The target is a winged helix DNA-binding protein from Bacteroidota, with this sequence: MNDSICLMKDVLKAFNEFEKSLLKVHSLSLNEAMLLCMLGEYGKGKGHLSASEIAEITGFTASHTSKVLRSAESRNWISRSLCDQDRRKMHFELTPAGLNKLKQLKGTPVEVPELLKKLL

We start from this antibody Fv, its heavy and light chains each numbered sequentially: VH: QVQLVQSGAEVKKPGASVKVSCKASGYTFTDYFMNWMRQAPGQGLEWMGWIMTDNGKTTYADKFQGRVTFTLDTSISTAYMELSRLRSDDTAVYYCARSESWLIDAAYWGQGTLVTVSS VL: DVVMTQSPLSLPVTLGQPASISCRSSQSLVSAFGVNRLHWYLQKPGQSPQLLIYLASDRFSGVPDRFSGSGSGTDFTLKISRVEAEDVGVYYCMQALELPYTFGQGTKLEIK

Predicted starting complex, target first:
């Protein structure tokens, strides 16, 4: 019996375990961590992206993207800019605190569940 | 302009410890993390680890874990590397190197500090 | 650990001629966002290393445009279009994707 939805049970559990560990060790969600990684890598370290570009890259809804951005901004990991060549669109970039958070993540890795290791 | 000025050359006996300083200028010290590398005579470069200058957290390469300690004095914008229980194969030039971004870990290097361990 | 292999290890070059240095990694250096985490350094005689090329292909500030980097994944190349006397030294590639960061063995460029 091939039941793809039921097979997702263990994958979902593995993601939840990973995020619990991430929250415990680094005090951030997986979505926040992914946002920081994306901004750190985009434009080869010139990472400033609009909310719509972030949503497109992550596959998040616009609503979810806004929530993650507000959370990261409240933590001072990102800042927004009104002025650029893209006709005054709001863009987001890492602060020094956000860059340091990325380095902390790399230097103090969180245990990856065995199931997820196979996919990475 | 970014400058990293390291302490002078040292001669040590096996079993001793050495502490190398790296004084930074030309930027906000706590905005960038600091790497440490070494280069044995006639050999290539070896990454030893880094220290996050905003909170003092360290990451050491496994090879040096247990023998190396990175510390900071942020009031004088200085990073330190201490290597204990020295052996003759620890003879090397030791470098500090500042990051530039998340993607560029070692953009600006100090002048190097020769540590000689004679048996 | 990621093993970085350079070739050649010794590179005598006639002044004004091109030079090419190869760097191969034991695993892909491409990040999850498509960025090649490979850097090139030059260590001139008696000096500390200086950054030349970051992220496989981007020149660092102040680096002449005769230096270029290319490649992706596991195979990378540094090229000097016309070698000048000031280019003498040892060239290192470095991977910055996985800890510990690792360097190639070095390529010694000499004028001949």
């Amino acid at each position: 019996m091939n039941d793809s939805i039921c097979l997702m049970k263990d994958v979902l559990k593995a993601f939840n375990e990973f995020e619990k560990s991430l929250l415990k060790v680094h005090s951030l969600s997986l979505n926040e961590a992914m946002l920081l990684c994306m901004l750190g890598e985009y434009g080869k370290g010139k990472g400033h992206l609009s909310a719509s570009e972030i949503a497109e890259i992550t596959g998040f809804t616009a609503s979810h993207t806004s929530k993650v951005l507000r959370s990261a901004e409240s933590r001072n990991w990102i800042s927004r800019s009104l002025c650029d060549q893209d006709r005054r669109k709001m863009h987001f970039e890492l602060t020094p605190a956000g860059l340091n958070k990325l380095k902390q993540l790399k230097g103090t890795p969180v245990e990856v569940p065995e199931l997820l290791k196979k996919l990475l | 302009q970014v400058q990293l000025v390291q302490s002078g050359a040292e001669v040590k006996k096996p079993g001793a410890s050495v502490k190398v300083s790296c004084k930074a200028s030309g930027y906000t010290f706590t905005d960038y993390f600091m790497n440490w590398m070494r280069q044995a005579p006639g050999q290539g470069l070896e990454w030893m680890g880094w220290i996050m200058t905003d909170n003092g957290k360290t990451t050491y390469a496994d090879k040096f874990q247990g023998r190396v300690t990175f510390t900071l004095d942020t009031s004088i914008s200085t990073a330190y590397m201490e290597l204990s229980r020295l052996r003759s194969d620890d003879t090397a030039v030791y470098y500090c190197a500042r990051s530039e971004s998340w993607l560029i870990d070692a953009a600006y290097w100090g002048q190097g500090t020769l540590v000689t361990v004679s048996s | 650990d990621v093993v970085m292999t350079q070739s050649p290890l010794s590179l005598p070059v006639t002044l004004g001629q091109p030079a090419s240095i190869s760097c191969r990694s034991s695993q892909s250096l491409v990040s999850a966002f498509g960025v090649n985490r490979l850097h090139w350094y030059l260590q001139k005689p008696g000096q500390s290393p200086q950054l030349l090329i970051y992220l496989a292909s981007d020149r660092f500030s102040g680096v002449p445009d005769r230096f270029s980097g290319s490649g992706s994944g596991t195979d990378f190349t540094l090229k000097i279009s016309r070698v000048e006397a000031e280019d003498v030294g040892v060239y290192y590639c470095m991977q910055a994707l996985e800890l510990p960061y690792t360097f190639g063995q070095g390529t010694k460029l000499e004028i001949k």

Every structure and outcome here is a computational prediction, untested in the laboratory.

Our first variant is heavy Phe33Glu, which replaces a ring resting against target Lys103. In silico it ties with the starting design, which remains our reference. The glutamate finds no lasting partner and heavy Asp54 loses its hydrogen bond to target Asn100, but new backbone hydrogen bonds to target Lys103 and Lys106 may compensate.

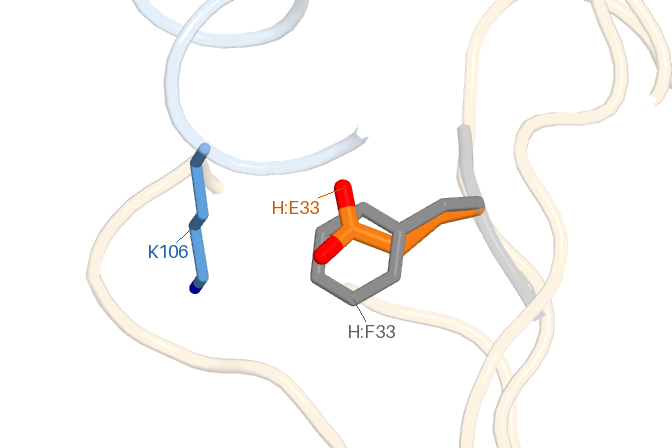
Heavy Phe33Glu near target Lys106, with the old binder overlaid on the new pose, the old side chain gray, the new one orange and the target blue. Here and below, any dashes link polar atoms that lie close in one sampled model; the discussion ignores those that don't recur across predictions.

Now take heavy Phe33Tyr/light Val35Lys. The phenylalanine, again, lies against target Lys103, while the valine only grazes target Glu41. This variant underperforms badly in silico, so we keep the reference. With no reliable pose, we have no contacts to tell us whether the added hydroxyl or the added charge is responsible.

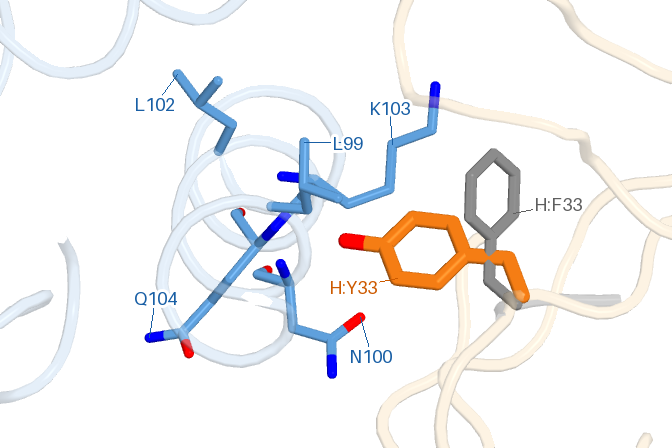
Heavy Phe33Tyr, overlaid on the reference pose near target Asn100, Lys103 and Gln104.

Light Ser31Tyr/Val35Lys changes that same valine along with a serine that hydrogen-bonds to target Glu41. Here too we see severe underperformance in silico, and neither mutation stays. The antibody cannot be placed with confidence. The shared lysine is a natural suspect, perhaps repelled by nearby target Lys44, but we have not seen it alone.

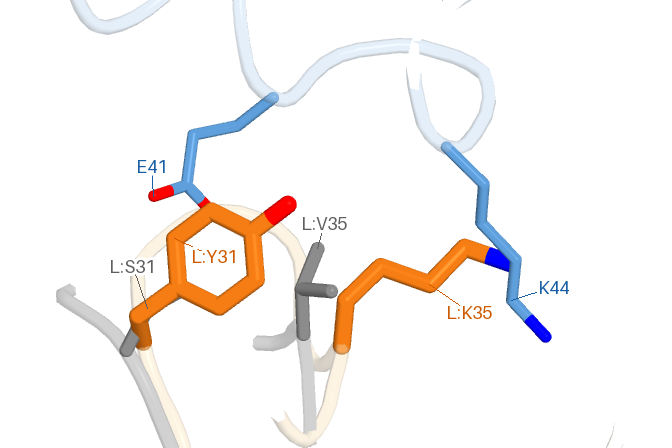
Light Ser31Tyr/Val35Lys, overlaid on the reference pose beside target Glu41 and Lys44.

Next comes heavy Met52Ile, where the methionine contacts target Asn100 and Lys103. The variant outperforms the reference in silico and takes its place. Isoleucine keeps both contacts and adds target Gln104. Around it, hydrogen bonds form from the backbone of heavy Thr30 to target Asn100 and from heavy Asn55 to target Gln104. A stiffer, branched side chain probably seats this region better against the target helix.

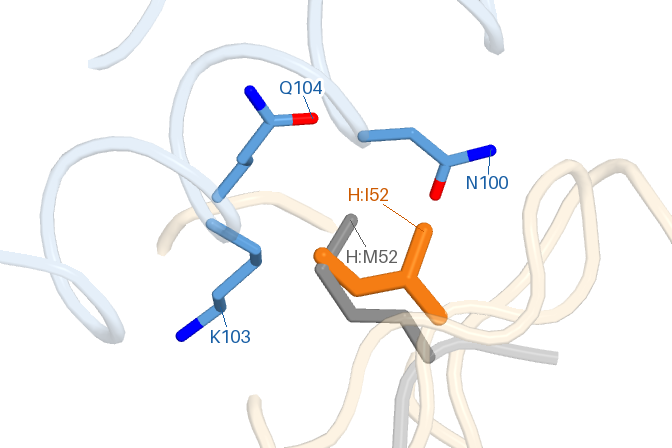
Heavy Met52Ile with target Asn100, Lys103 and Gln104.

What about light Leu55Pro, which removes a leucine lying against target Lys44? Performance in silico is essentially unchanged, and the leucine stays. Proline makes no steady contact, and light-chain hydrogen bonds to target Lys44 and Lys46 disappear. Heavy Trp102, however, gains contact with target Glu41 and Leu99, which may offset the losses along that lysine-bearing loop.

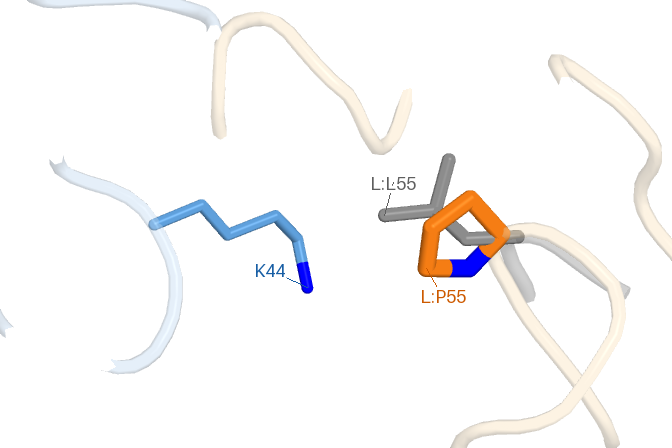
Light Leu55Pro beside target Lys44.

In heavy Ile52Asp/Leu103Trp, we replace the isoleucine touching target Asn100, Lys103 and Gln104, and a leucine touching target Glu41 and Lys44. The pair underperforms by a wide margin in silico and is dropped. No dependable pose emerges. Partly burying a charge at heavy position 52 could be costly, or the tryptophan could crowd its neighbors; we cannot separate the two.

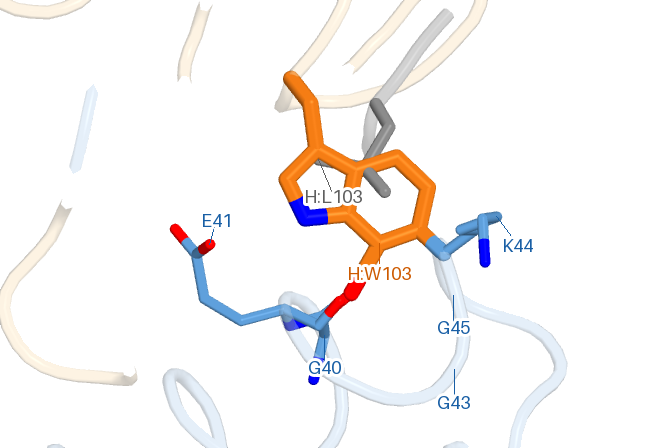
Heavy Leu103Trp with target Gly40, Glu41 and Lys44.

Heavy Ile52Val trims one carbon from the isoleucine that spans those three helix residues. In silico it underperforms, so we retain isoleucine. Valine has no persistent contact with the target, and heavy Lys57 comes away from target Gln104. Branching alone seems insufficient: the side chain apparently needs the length to reach the helix.

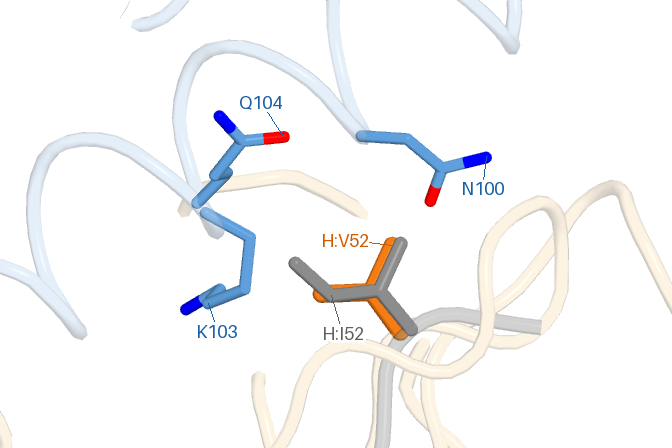
Heavy Ile52Val opposite target Asn100, Lys103 and Gln104.

Consider light Arg37Lys/Tyr101His. The arginine forms a salt bridge with target Glu41 while sitting near the like charges of target Lys103 and Lys106. The tyrosine hydrogen-bonds to the first of those lysines and leans on the second. This variant greatly underperforms in silico, and the reference stands. The new lysine preserves the salt bridge, but the histidine loses steady contact and the pose shifts. That points toward the missing tyrosine, although neither mutation is isolated.

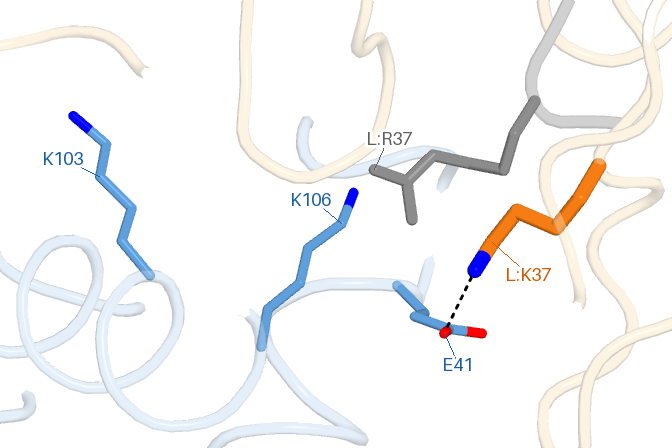
Light Arg37Lys among target Glu41, Lys103 and Lys106.

With heavy Phe33Val/light Val35Asn, we return to the ring on target Lys103 and the valine brushing target Glu41. The combination outperforms in silico and becomes our reference. Heavy Val33 still touches target Lys103, so that contact needs no ring. Light Asn35 hydrogen-bonds to both the backbone and side chain of target Glu41. A neutral amide plausibly suits this polar spot, though the gain belongs to the pair.

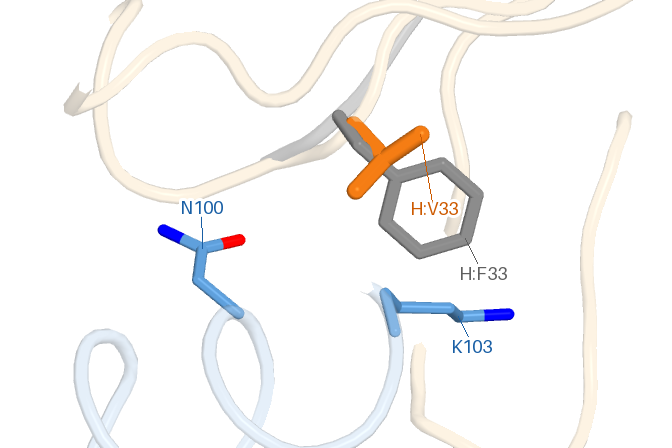
Heavy Phe33Val next to target Asn100 and Lys103.

Heavy Leu103Tyr puts an aromatic ring where leucine meets target Glu41 and Lys44. The result is a draw in silico, and we carry on with leucine. Tyrosine keeps only the lysine contact, while light Phe33 picks up target Tyr42 and light Tyr101 hydrogen-bonds to target Lys106. Some extra bulk appears tolerable here, without any net benefit.

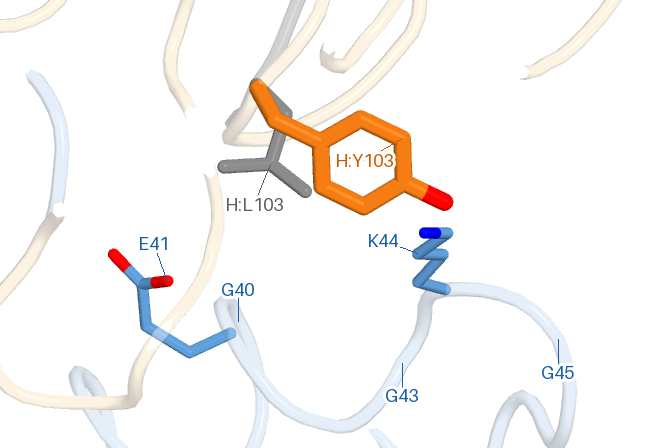
Heavy Leu103Tyr alongside target Gly40, Glu41 and Lys44.

Now look at heavy Ser99Asp/Leu103Val. The serine has no stable partner on the target, and the leucine is the one contacting target Glu41 and Lys44. In silico this variant outperforms the reference, so both mutations go forward. The aspartate makes a salt bridge to target Lys103, joining heavy Asp105. The valine retains only the glutamate contact, and heavy Trp102 reaches target Leu99. The new charge pair is an attractive explanation, but the smaller side chain may also help.

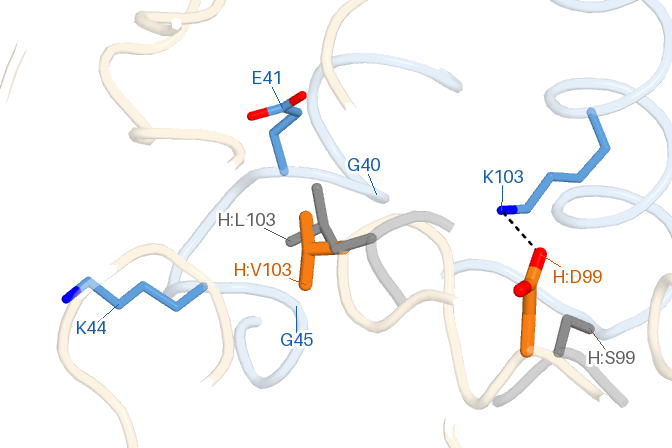
Heavy Ser99Asp/Leu103Val with target Glu41, Lys44 and Lys103.

Heavy Tyr32Trp/light Tyr54Trp enlarges two rings, the first resting on target Leu99, the second a framework residue skimming target Lys44 and Lys46. It comes out about level in silico and is not adopted. The tryptophans touch target Leu99 and Lys44, respectively, while light Ser57 loses its hydrogen bond to that lysine. The larger rings seem mostly to cover existing ground.

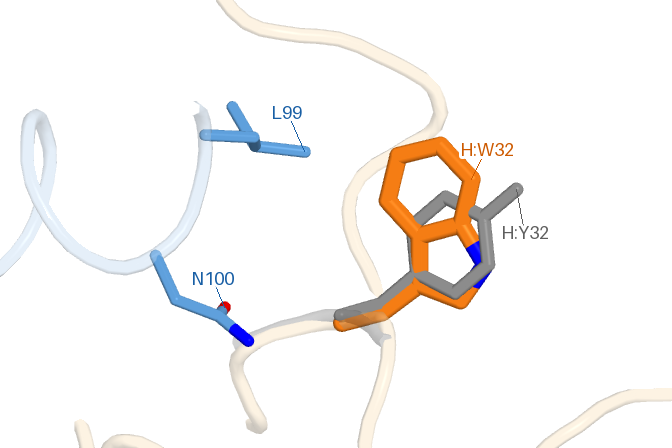
Heavy Tyr32Trp near target Leu99 and Asn100.

Heavy Asp105Ser/light Arg37Ala replaces two residues that form salt bridges, to target Lys103 and Glu41, respectively. The variant roughly matches the reference in silico, and we leave the reference unchanged. Serine scarcely reaches the lysine, and alanine has no regular contact. Redundancy may explain the tolerance, since heavy Asp99 and light Ser31 and Asn35 serve the same target residues. Removing the arginine may also ease repulsion from target Lys106.

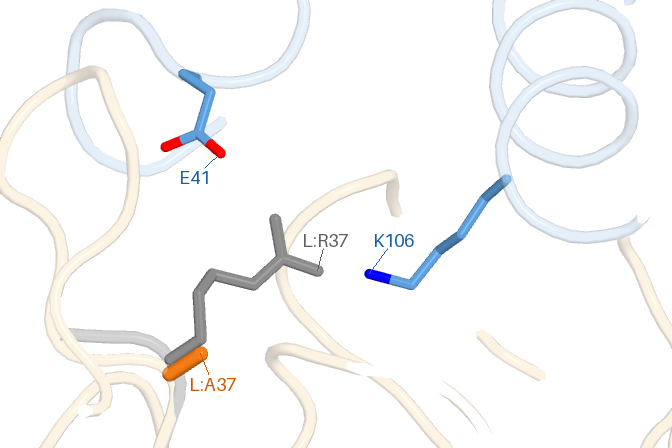
Light Arg37Ala with target Glu41 and Lys106.

In light Phe33Arg/Leu99Ile, we change a ring covering target Cys37, Met38 and Glu41, and a leucine against target Lys106. The pair underperforms in silico and is set aside. Arginine touches only the glutamate, without forming a salt bridge, and isoleucine contacts target Gly107 in place of the lysine. Uncovering the nonpolar cysteine and methionine is a likely cost, though either mutation could contribute.

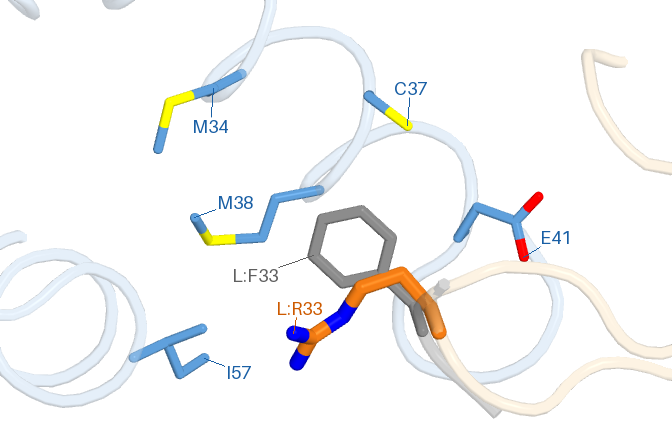
Light Phe33Arg facing target Cys37, Met38 and Glu41.

The best design overall thus carries heavy Phe33Val/Met52Ile/Ser99Asp/Leu103Val and light Val35Asn. It far outperforms the start in silico, and its interface is predicted with confidence. Here is its sequence: VH: QVQLVQSGAEVKKPGASVKVSCKASGYTFTDYVMNWMRQAPGQGLEWMGWIITDNGKTTYADKFQGRVTFTLDTSISTAYMELSRLRSDDTAVYYCARDESWVIDAAYWGQGTLVTVSS VL: DVVMTQSPLSLPVTLGQPASISCRSSQSLVSAFGNNRLHWYLQKPGQSPQLLIYLASDRFSGVPDRFSGSGSGTDFTLKISRVEAEDVGVYYCMQALELPYTFGQGTKLEIK

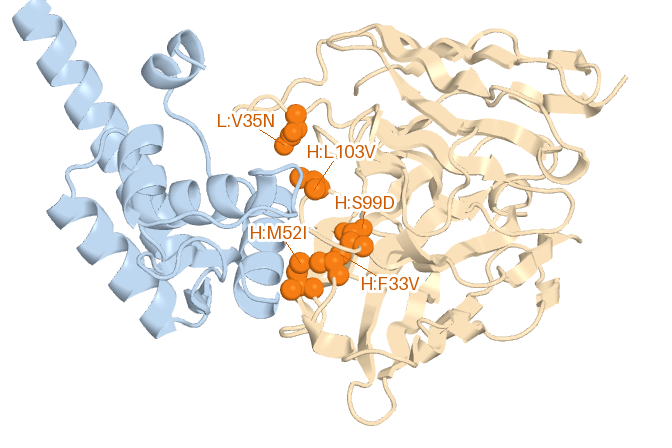
The whole final complex, with the target pale blue, the antibody pale orange and the side chains that differ from the start as orange spheres.

So what does this target want? Along its helix bearing Asn100, Lys103 and Lys106, the predictions favor isoleucine at heavy position 52 and an acidic partner for target Lys103, such as heavy Asp99. Heavy Trp50 and light Tyr101 supply aromatic packing, and heavy Trp102 bridges to the helix carrying target Glu41, though neither tryptophan is varied here. On that second helix, the favored designs offer the glutamate neutral hydrogen-bonding partners, light Ser31 and Asn35, and cover target Cys37 and Met38 with light Phe33. Valine suffices at heavy positions 33 and 103.

The predictions argue against shortening heavy Ile52, and show no reward for larger rings. More tentatively, because each appears only in paired mutations, they disfavor lysine at light position 35, aspartate at heavy position 52, and giving up the rings of light Phe33 or Tyr101.